The target is a bacterial thioredoxin-dependent peroxiredoxin.

Target sequence: MTTLKAGDKAPDFKAEDQDGNEIKLSDYKGRKLVLFFYPKASTPGCTAEACNLNENYDKLKEEGYEILGVSADSKKKQQNFKEKYDFQYPLLADEDKKLINAYGVWGPKKFMGKEYEGIHRTTFLIDENGKIEEVISNVKTKEHTDQILK

Starting minibinder sequence: SRRFYERFSRSLLRLARALARSRLTPEEFARRLIAILERAVEAARRELPPEKVQEIVELRDHVKEKLREGVTSDDADAMQTMFMDILSALR

A model of the two together, with the target as the first chain:
């Protein structure tokens, strides 16, 4: 799906979070980043993934990671999602899909023989210098922190 | 129909809330979704055109098939999205 791999420079981005605050990749220079892309706010798998990361927020911070979520949902939908579960990290509202497309995670999907386009659930681990350390394409939503910290 | 939409969107929302609070597995979500879909099929046969009944029947049967094969998180997301799309078309 994505052509990005370990060793690649993470594509730059500038996007708004759930409250309209501008967030840039450069804001994370000097810290590691869990950048996770999920198909749709408030759906079962996306909720399990985001909650797993939130439950392990302190553990991930101790290992040097900040967390940032991305979907094509509106700011209002991201805000509702974040508030309902008290996520301790921002959710980017990438409605124009600039960030999503820069990371190569938007593409064809199938369900019940019907084709549509959407985000393929993917997590990028980005080092302190903005270089991709790992791409996780087979996300295990309820065990996602374990995949990250293996 | 608006009343059909309201009834079954409420049931789906309740299931979504239950998932959030109890952190249901995709398999548990699918099993509970099947129960809602069985009731929706019964109501749809009485209240909706045959084409709409068929859409709900096809979704129910697919969810049953996925439950036998194994339900992923992506499957659960797609199941919820598709049912809500079907219901939204009835508003």

All structures are computational predictions, and every outcome is calculated from the modelled interface rather than measured.

## Round 1: S73N

S73, in helix 4 of the binder, lies against target T141 and forms a hydrogen bond with it. S73N replaces its hydroxyl with a larger amide. The variant is expected to be a weaker binder, and the starting design remains the current lead. The complex cannot be modelled reliably, so there are no contacts from which to explain the result.

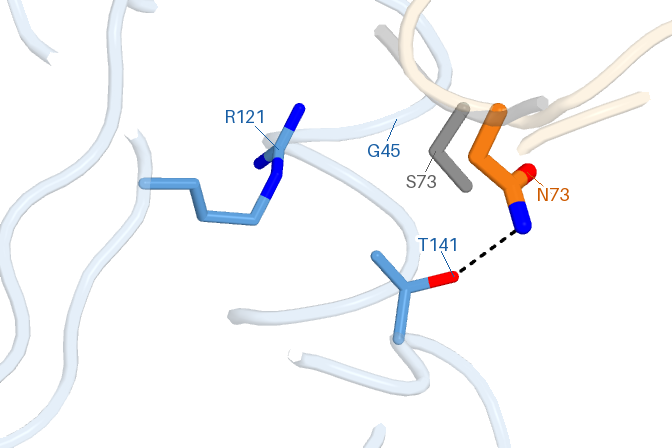
S73N near target G45, R121 and T141, with the old side chain in gray, the new one in orange and target residues in blue. Each close-up shows one of several predicted models, with close polar atoms joined by dashes; the text follows the consensus of the predictions, so the two can differ.

## Round 2: R23K

Binder R23 sits in a loop and forms a salt bridge with target E55. R23K keeps the positive charge but exchanges the broad guanidinium group for a compact amine. The result is a predicted loss, and arginine is retained. Here too the binder's placement on the target is uncertain, which leaves the fate of the salt bridge and the cause of the loss unknown.

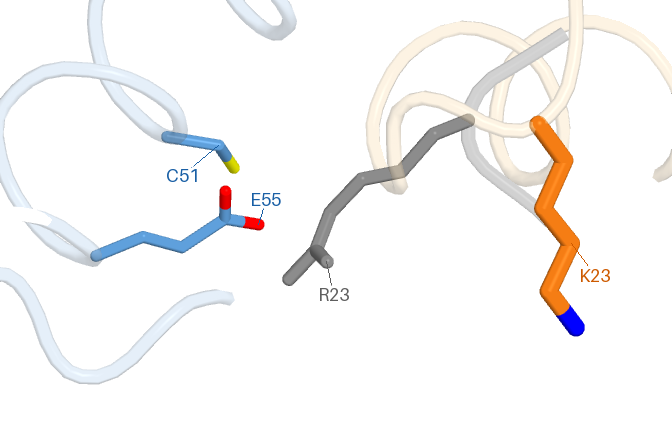
R23K, shown with target C51 and E55.

## Round 3: S73D+Q80Y

Two residues of binder helix 4 change together: S73, the hydrogen-bond partner of target T141, and Q80, which rests against target P44. S73D+Q80Y is expected to be a stronger binder and becomes the current lead.

D73 preserves the interactions with T141, while Y80 covers target T43 as well as P44. Elsewhere, binder S22 meets target K142 and binder D77 gains a hydrogen bond to the backbone of target C46, but the salt bridge from binder R23 to target E55 disappears. The wider surface of tyrosine may improve packing, and aspartate may be a good acceptor for T141, although neither mutation is tested alone.

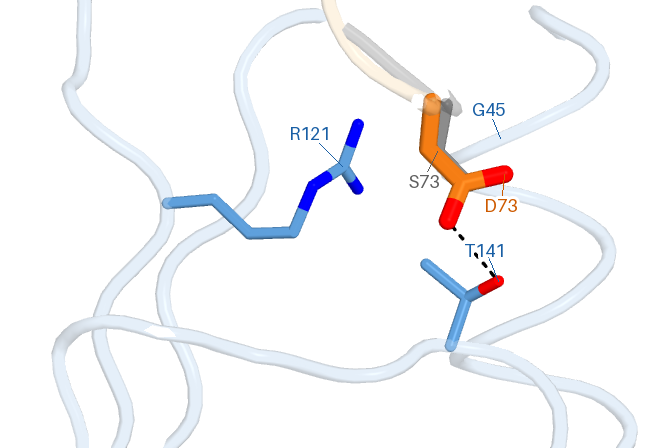
S73D, shown with target G45, R121 and T141.

## Round 4: M82R

M82, in binder helix 4, contacts the hydrophobic target residues F111 and M112. M82R introduces a long, positively charged side chain beside them. This gives a predicted gain, and the mutation is carried forward.

R82 stays against F111, leaves M112 and forms no new salt bridge, so the contacts alone do not account for the gain. One possibility is that arginine suits the edge of this patch, where it can lie along an aromatic ring while its charged end remains in water.

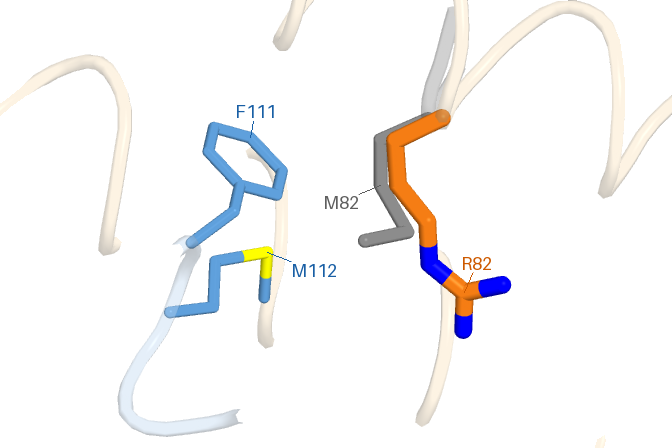
M82R beside target F111 and M112.

## Round 5: H62L

From helix 3, binder H62 also reaches target F111 and M112. H62L exchanges its flat ring for a branched aliphatic group. The variant is expected to be a much weaker binder than the current lead and is set aside. L62 still touches M112 but no longer meets F111. This suggests that contact between the two rings matters and that hydrophobic character alone cannot replace it.

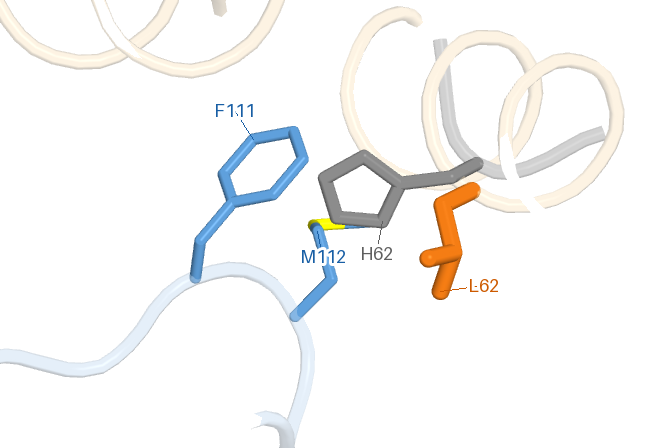
H62L beside target F111 and M112.

## Round 6: D77W

D77, in binder helix 4, nestles against target T43, P44 and G45. It forms hydrogen bonds with T43 and the backbone of target G45 and C46, along with a salt bridge to target R121. D77W puts a bulky, neutral indole in its place. A large predicted loss follows, and the current lead keeps D77.

W77 contacts target P44, G45 and A48 and forms a hydrogen bond with target T141, but the aspartate's polar network is gone. The binder also shifts: its A16 and L19 leave P44, and its D73, despite some new contacts, approaches the similarly charged target E143. The site probably needs a small anionic group that can satisfy the backbone donors and R121 together.

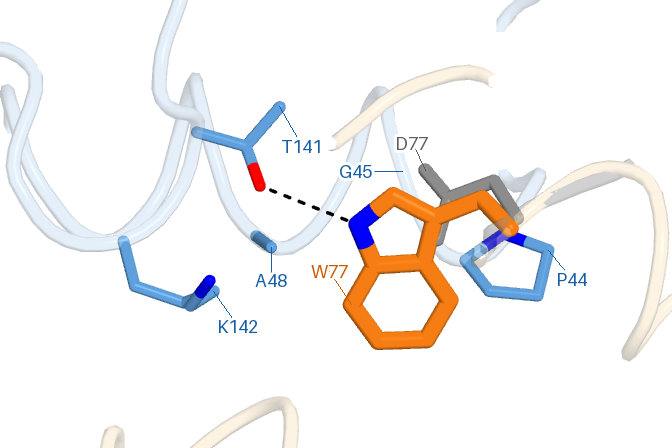
D77W, with the previous binder superimposed on the new pose, near target P44, G45, A48, T141 and K142.

## Round 7: H62F

H62F places a nonpolar aromatic ring at the helix 3 position where binder histidine contacts target F111 and M112. Predicted binding is essentially unchanged, so H62 stays. F62 maintains contact with both target residues. Taken with the leucine result, this suggests that a flat ring able to reach F111 matters more here than the polar nitrogens of histidine.

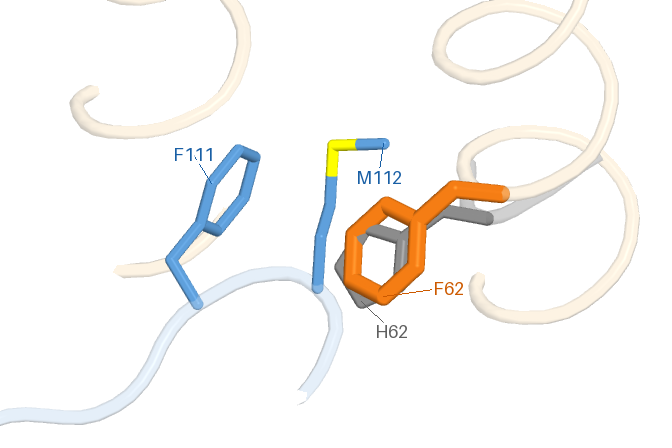
H62F beside target F111 and M112.

## Round 8: P26W

P26, in binder helix 2, only grazes target K142. P26W greatly enlarges the side chain. The variant is expected to be a stronger binder and takes over as the current lead.

W26 spreads across target P44, G45, A48 and K142, and binder D73 adds a hydrogen bond to the backbone of target T141. Binder A16, A20 and S22 lose their respective contacts with target P44, T47 and K142. The indole appears to outweigh these losses by covering a surface of small residues that proline cannot reach.

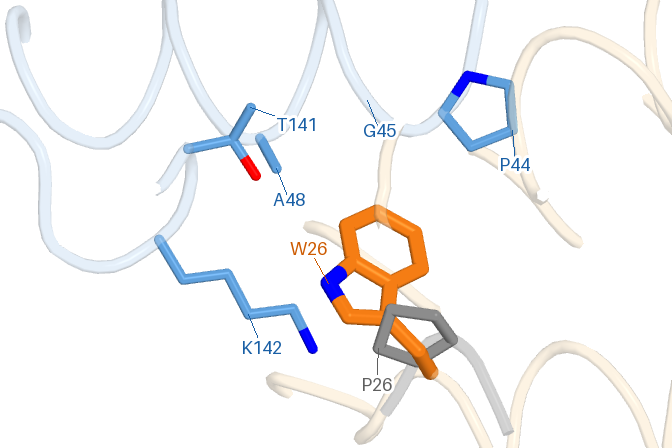
P26W, shown with target P44, G45, A48, T141 and K142.

## Round 9: D74Y

D74, in binder helix 4, forms a salt bridge with target R121. D74Y substitutes an uncharged aromatic side chain. The outcome is a predicted loss, and the mutation is not kept.

Y74 lies against target K109 and forms a hydrogen bond with the backbone of target K110, while binder T81 loses contact with target K40. The new interactions apparently do not compensate, which points to the value of a negative charge near R121.

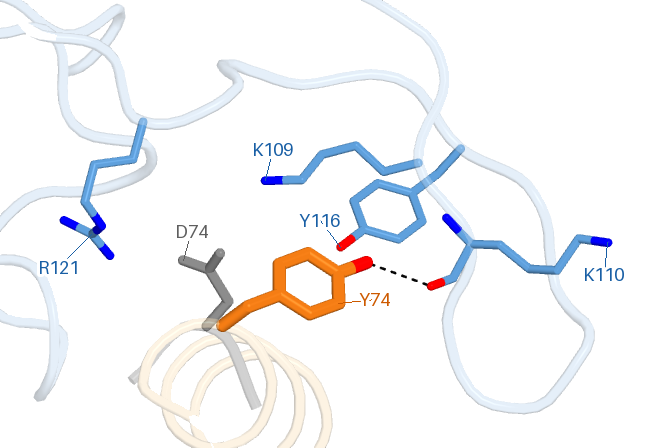
D74Y among target K109, K110, Y116 and R121.

## Round 10: L59D

In the current lead, L59 of binder helix 3 rests against target F111. L59D makes this side chain shorter and negatively charged. The predicted loss is large, and leucine is retained.

D59 has no consistent contact with the target, and binder R82 also comes away from F111. A carboxylate is costly to remove from water and probably disrupts the packing around this hydrophobic patch. Aspartate may also destabilize the helix itself.

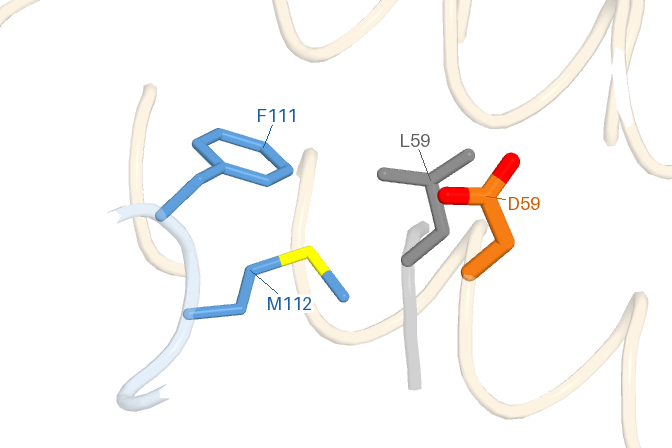
L59D near target F111 and M112.

## Round 11: A16M

A16, in binder helix 1, makes only marginal contact with target Y85. A16M extends it into a long, flexible, nonpolar side chain. The mutation brings a predicted gain and joins the current lead.

M16 reaches target T43, P44 and T47, and binder A76 comes against P44. Binder R17 is no longer close to the like charge of target K84, while binder L59 loses contact with target F111. Fuller packing around P44 is the likely benefit, perhaps helped by reduced repulsion.

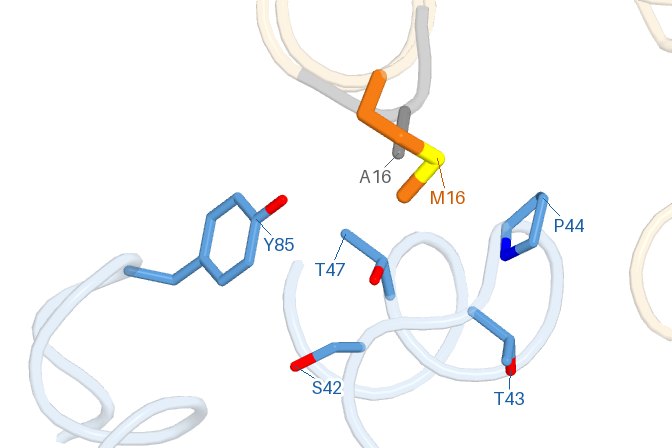
A16M, shown with target S42, T43, P44, T47 and Y85.

## Round 12: H62W+R82I

Binder H62, in helix 3, contacts target F111 and M112, and binder R82, in helix 4, contacts F111. H62W+R82I enlarges the first ring and replaces the arginine with a branched hydrophobic residue. This variant is expected to be a weaker binder, and neither mutation is adopted.

Both new side chains touch F111 and M112, but binder M79 loses its contact with F111. Tryptophan may crowd the patch, or removing arginine may undo the benefit seen in round 4. The paired change cannot separate these explanations.

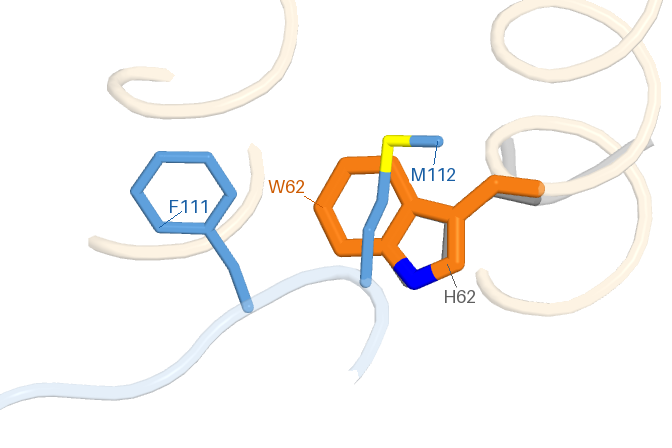
H62W beside target F111 and M112.

## Round 13: A76L

A76, in binder helix 4, sits against target P44, and A76L adds hydrophobic bulk there. The effect on predicted binding is about neutral, leaving the current lead as it is. L76 only brushes P44, and binder D73 loses its hydrogen bond to the backbone of target T141. The position seems to tolerate a larger residue without offering it more useful surface.

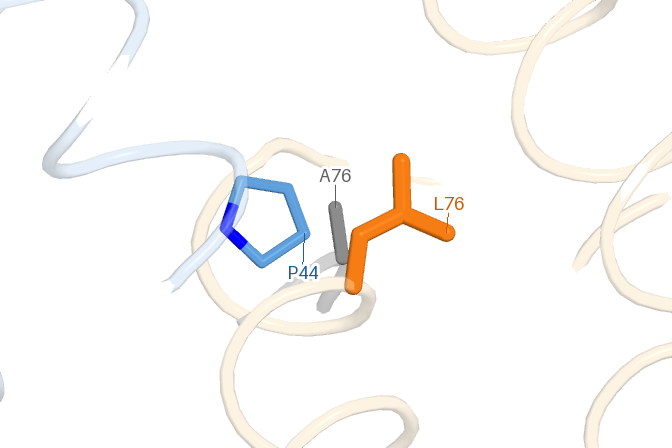
A76L next to target P44.

## Round 14: W26Y

W26, in binder helix 2, covers target P44, G45, A48 and K142. W26Y substitutes a smaller ring bearing a hydroxyl. The change is a predicted loss, so tryptophan stays.

Y26 keeps G45 and K142 and forms a hydrogen bond with target T141, but gives up P44 and A48. Binder D73 trades its hydrogen bonds to T141 for a salt bridge with target R121, and binder A76 leaves P44. The loss may reflect poorer coverage of P44, together with competition between the hydroxyl and D73 for T141.

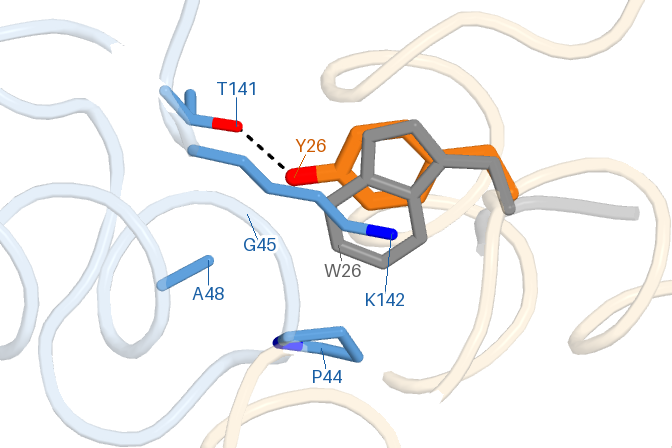
W26Y, shown with target P44, G45, A48, T141 and K142.

## Round 15: M16L+W26F

Binder M16, in helix 1, contacts target T43, P44 and T47, while binder W26, in helix 2, spans target P44, G45, A48 and K142. M16L+W26F reshapes both side chains and keeps them hydrophobic. The variant is expected to bind about as well as the current lead, which is retained.

L16 preserves the methionine's contacts and adds target S42, and F26 keeps all of the tryptophan's except A48. Binder L59 returns to target F111, and binder R17 again approaches the like-charged target K84. Unlike tyrosine, phenylalanine maintains contact with P44, which may help explain the tolerance, although the two mutations could also offset each other.

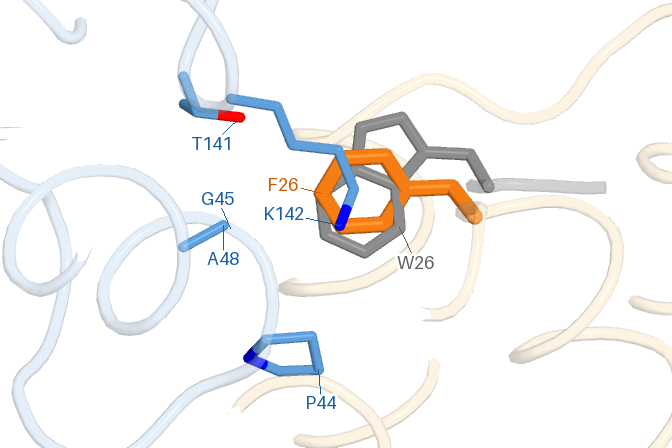
W26F, shown with target P44, G45, A48, T141 and K142.

## Final design and target preferences

The best design overall is the lead from round 11, which carries A16M+P26W+S73D+Q80Y+M82R. It is expected to be a much stronger binder than the starting design, and its interface is modelled with confidence.

Final minibinder sequence: SRRFYERFSRSLLRLMRALARSRLTWEEFARRLIAILERAVEAARRELPPEKVQEIVELRDHVKEKLREGVTDDDADAMYTRFMDILSALR

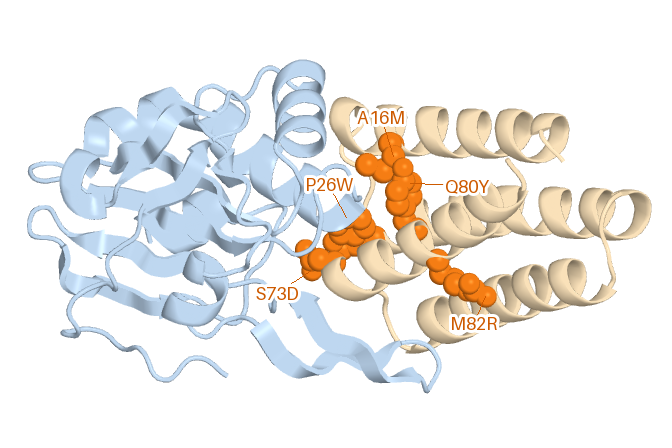
The final complex, with the target in pale blue, the binder in pale orange and side chains that differ from the start as orange spheres.

The predictions favor a binder with acidic side chains at its polar contacts and close packing around them. Binder D77 engages target T43, the G45 backbone and R121, and binder D74 also pairs with R121. Binder D73 forms hydrogen bonds with target T141, although its predicted benefit is seen only together with Y80.

Around target P44, the models favor broad nonpolar coverage, supplied by binder M16, L19, W26, F29, A76 and Y80. A side chain longer than alanine suits position 16 and a large aromatic ring suits position 26, with leucine and phenylalanine tolerated as a pair. Alanine suffices at 76. At target F111 and M112, the predictions favor histidine or phenylalanine at binder position 62, supported on F111 by binder A78, M79 and R82.

The changes most strongly disfavored in the binder are tryptophan in place of D77, leucine in place of the ring at 62, and aspartate at 59, even though L59 is not a steady contact in the final model. Smaller predicted losses argue against tyrosine at 26 or 74, asparagine at 73, lysine at 23, and tryptophan at 62 combined with isoleucine at 82.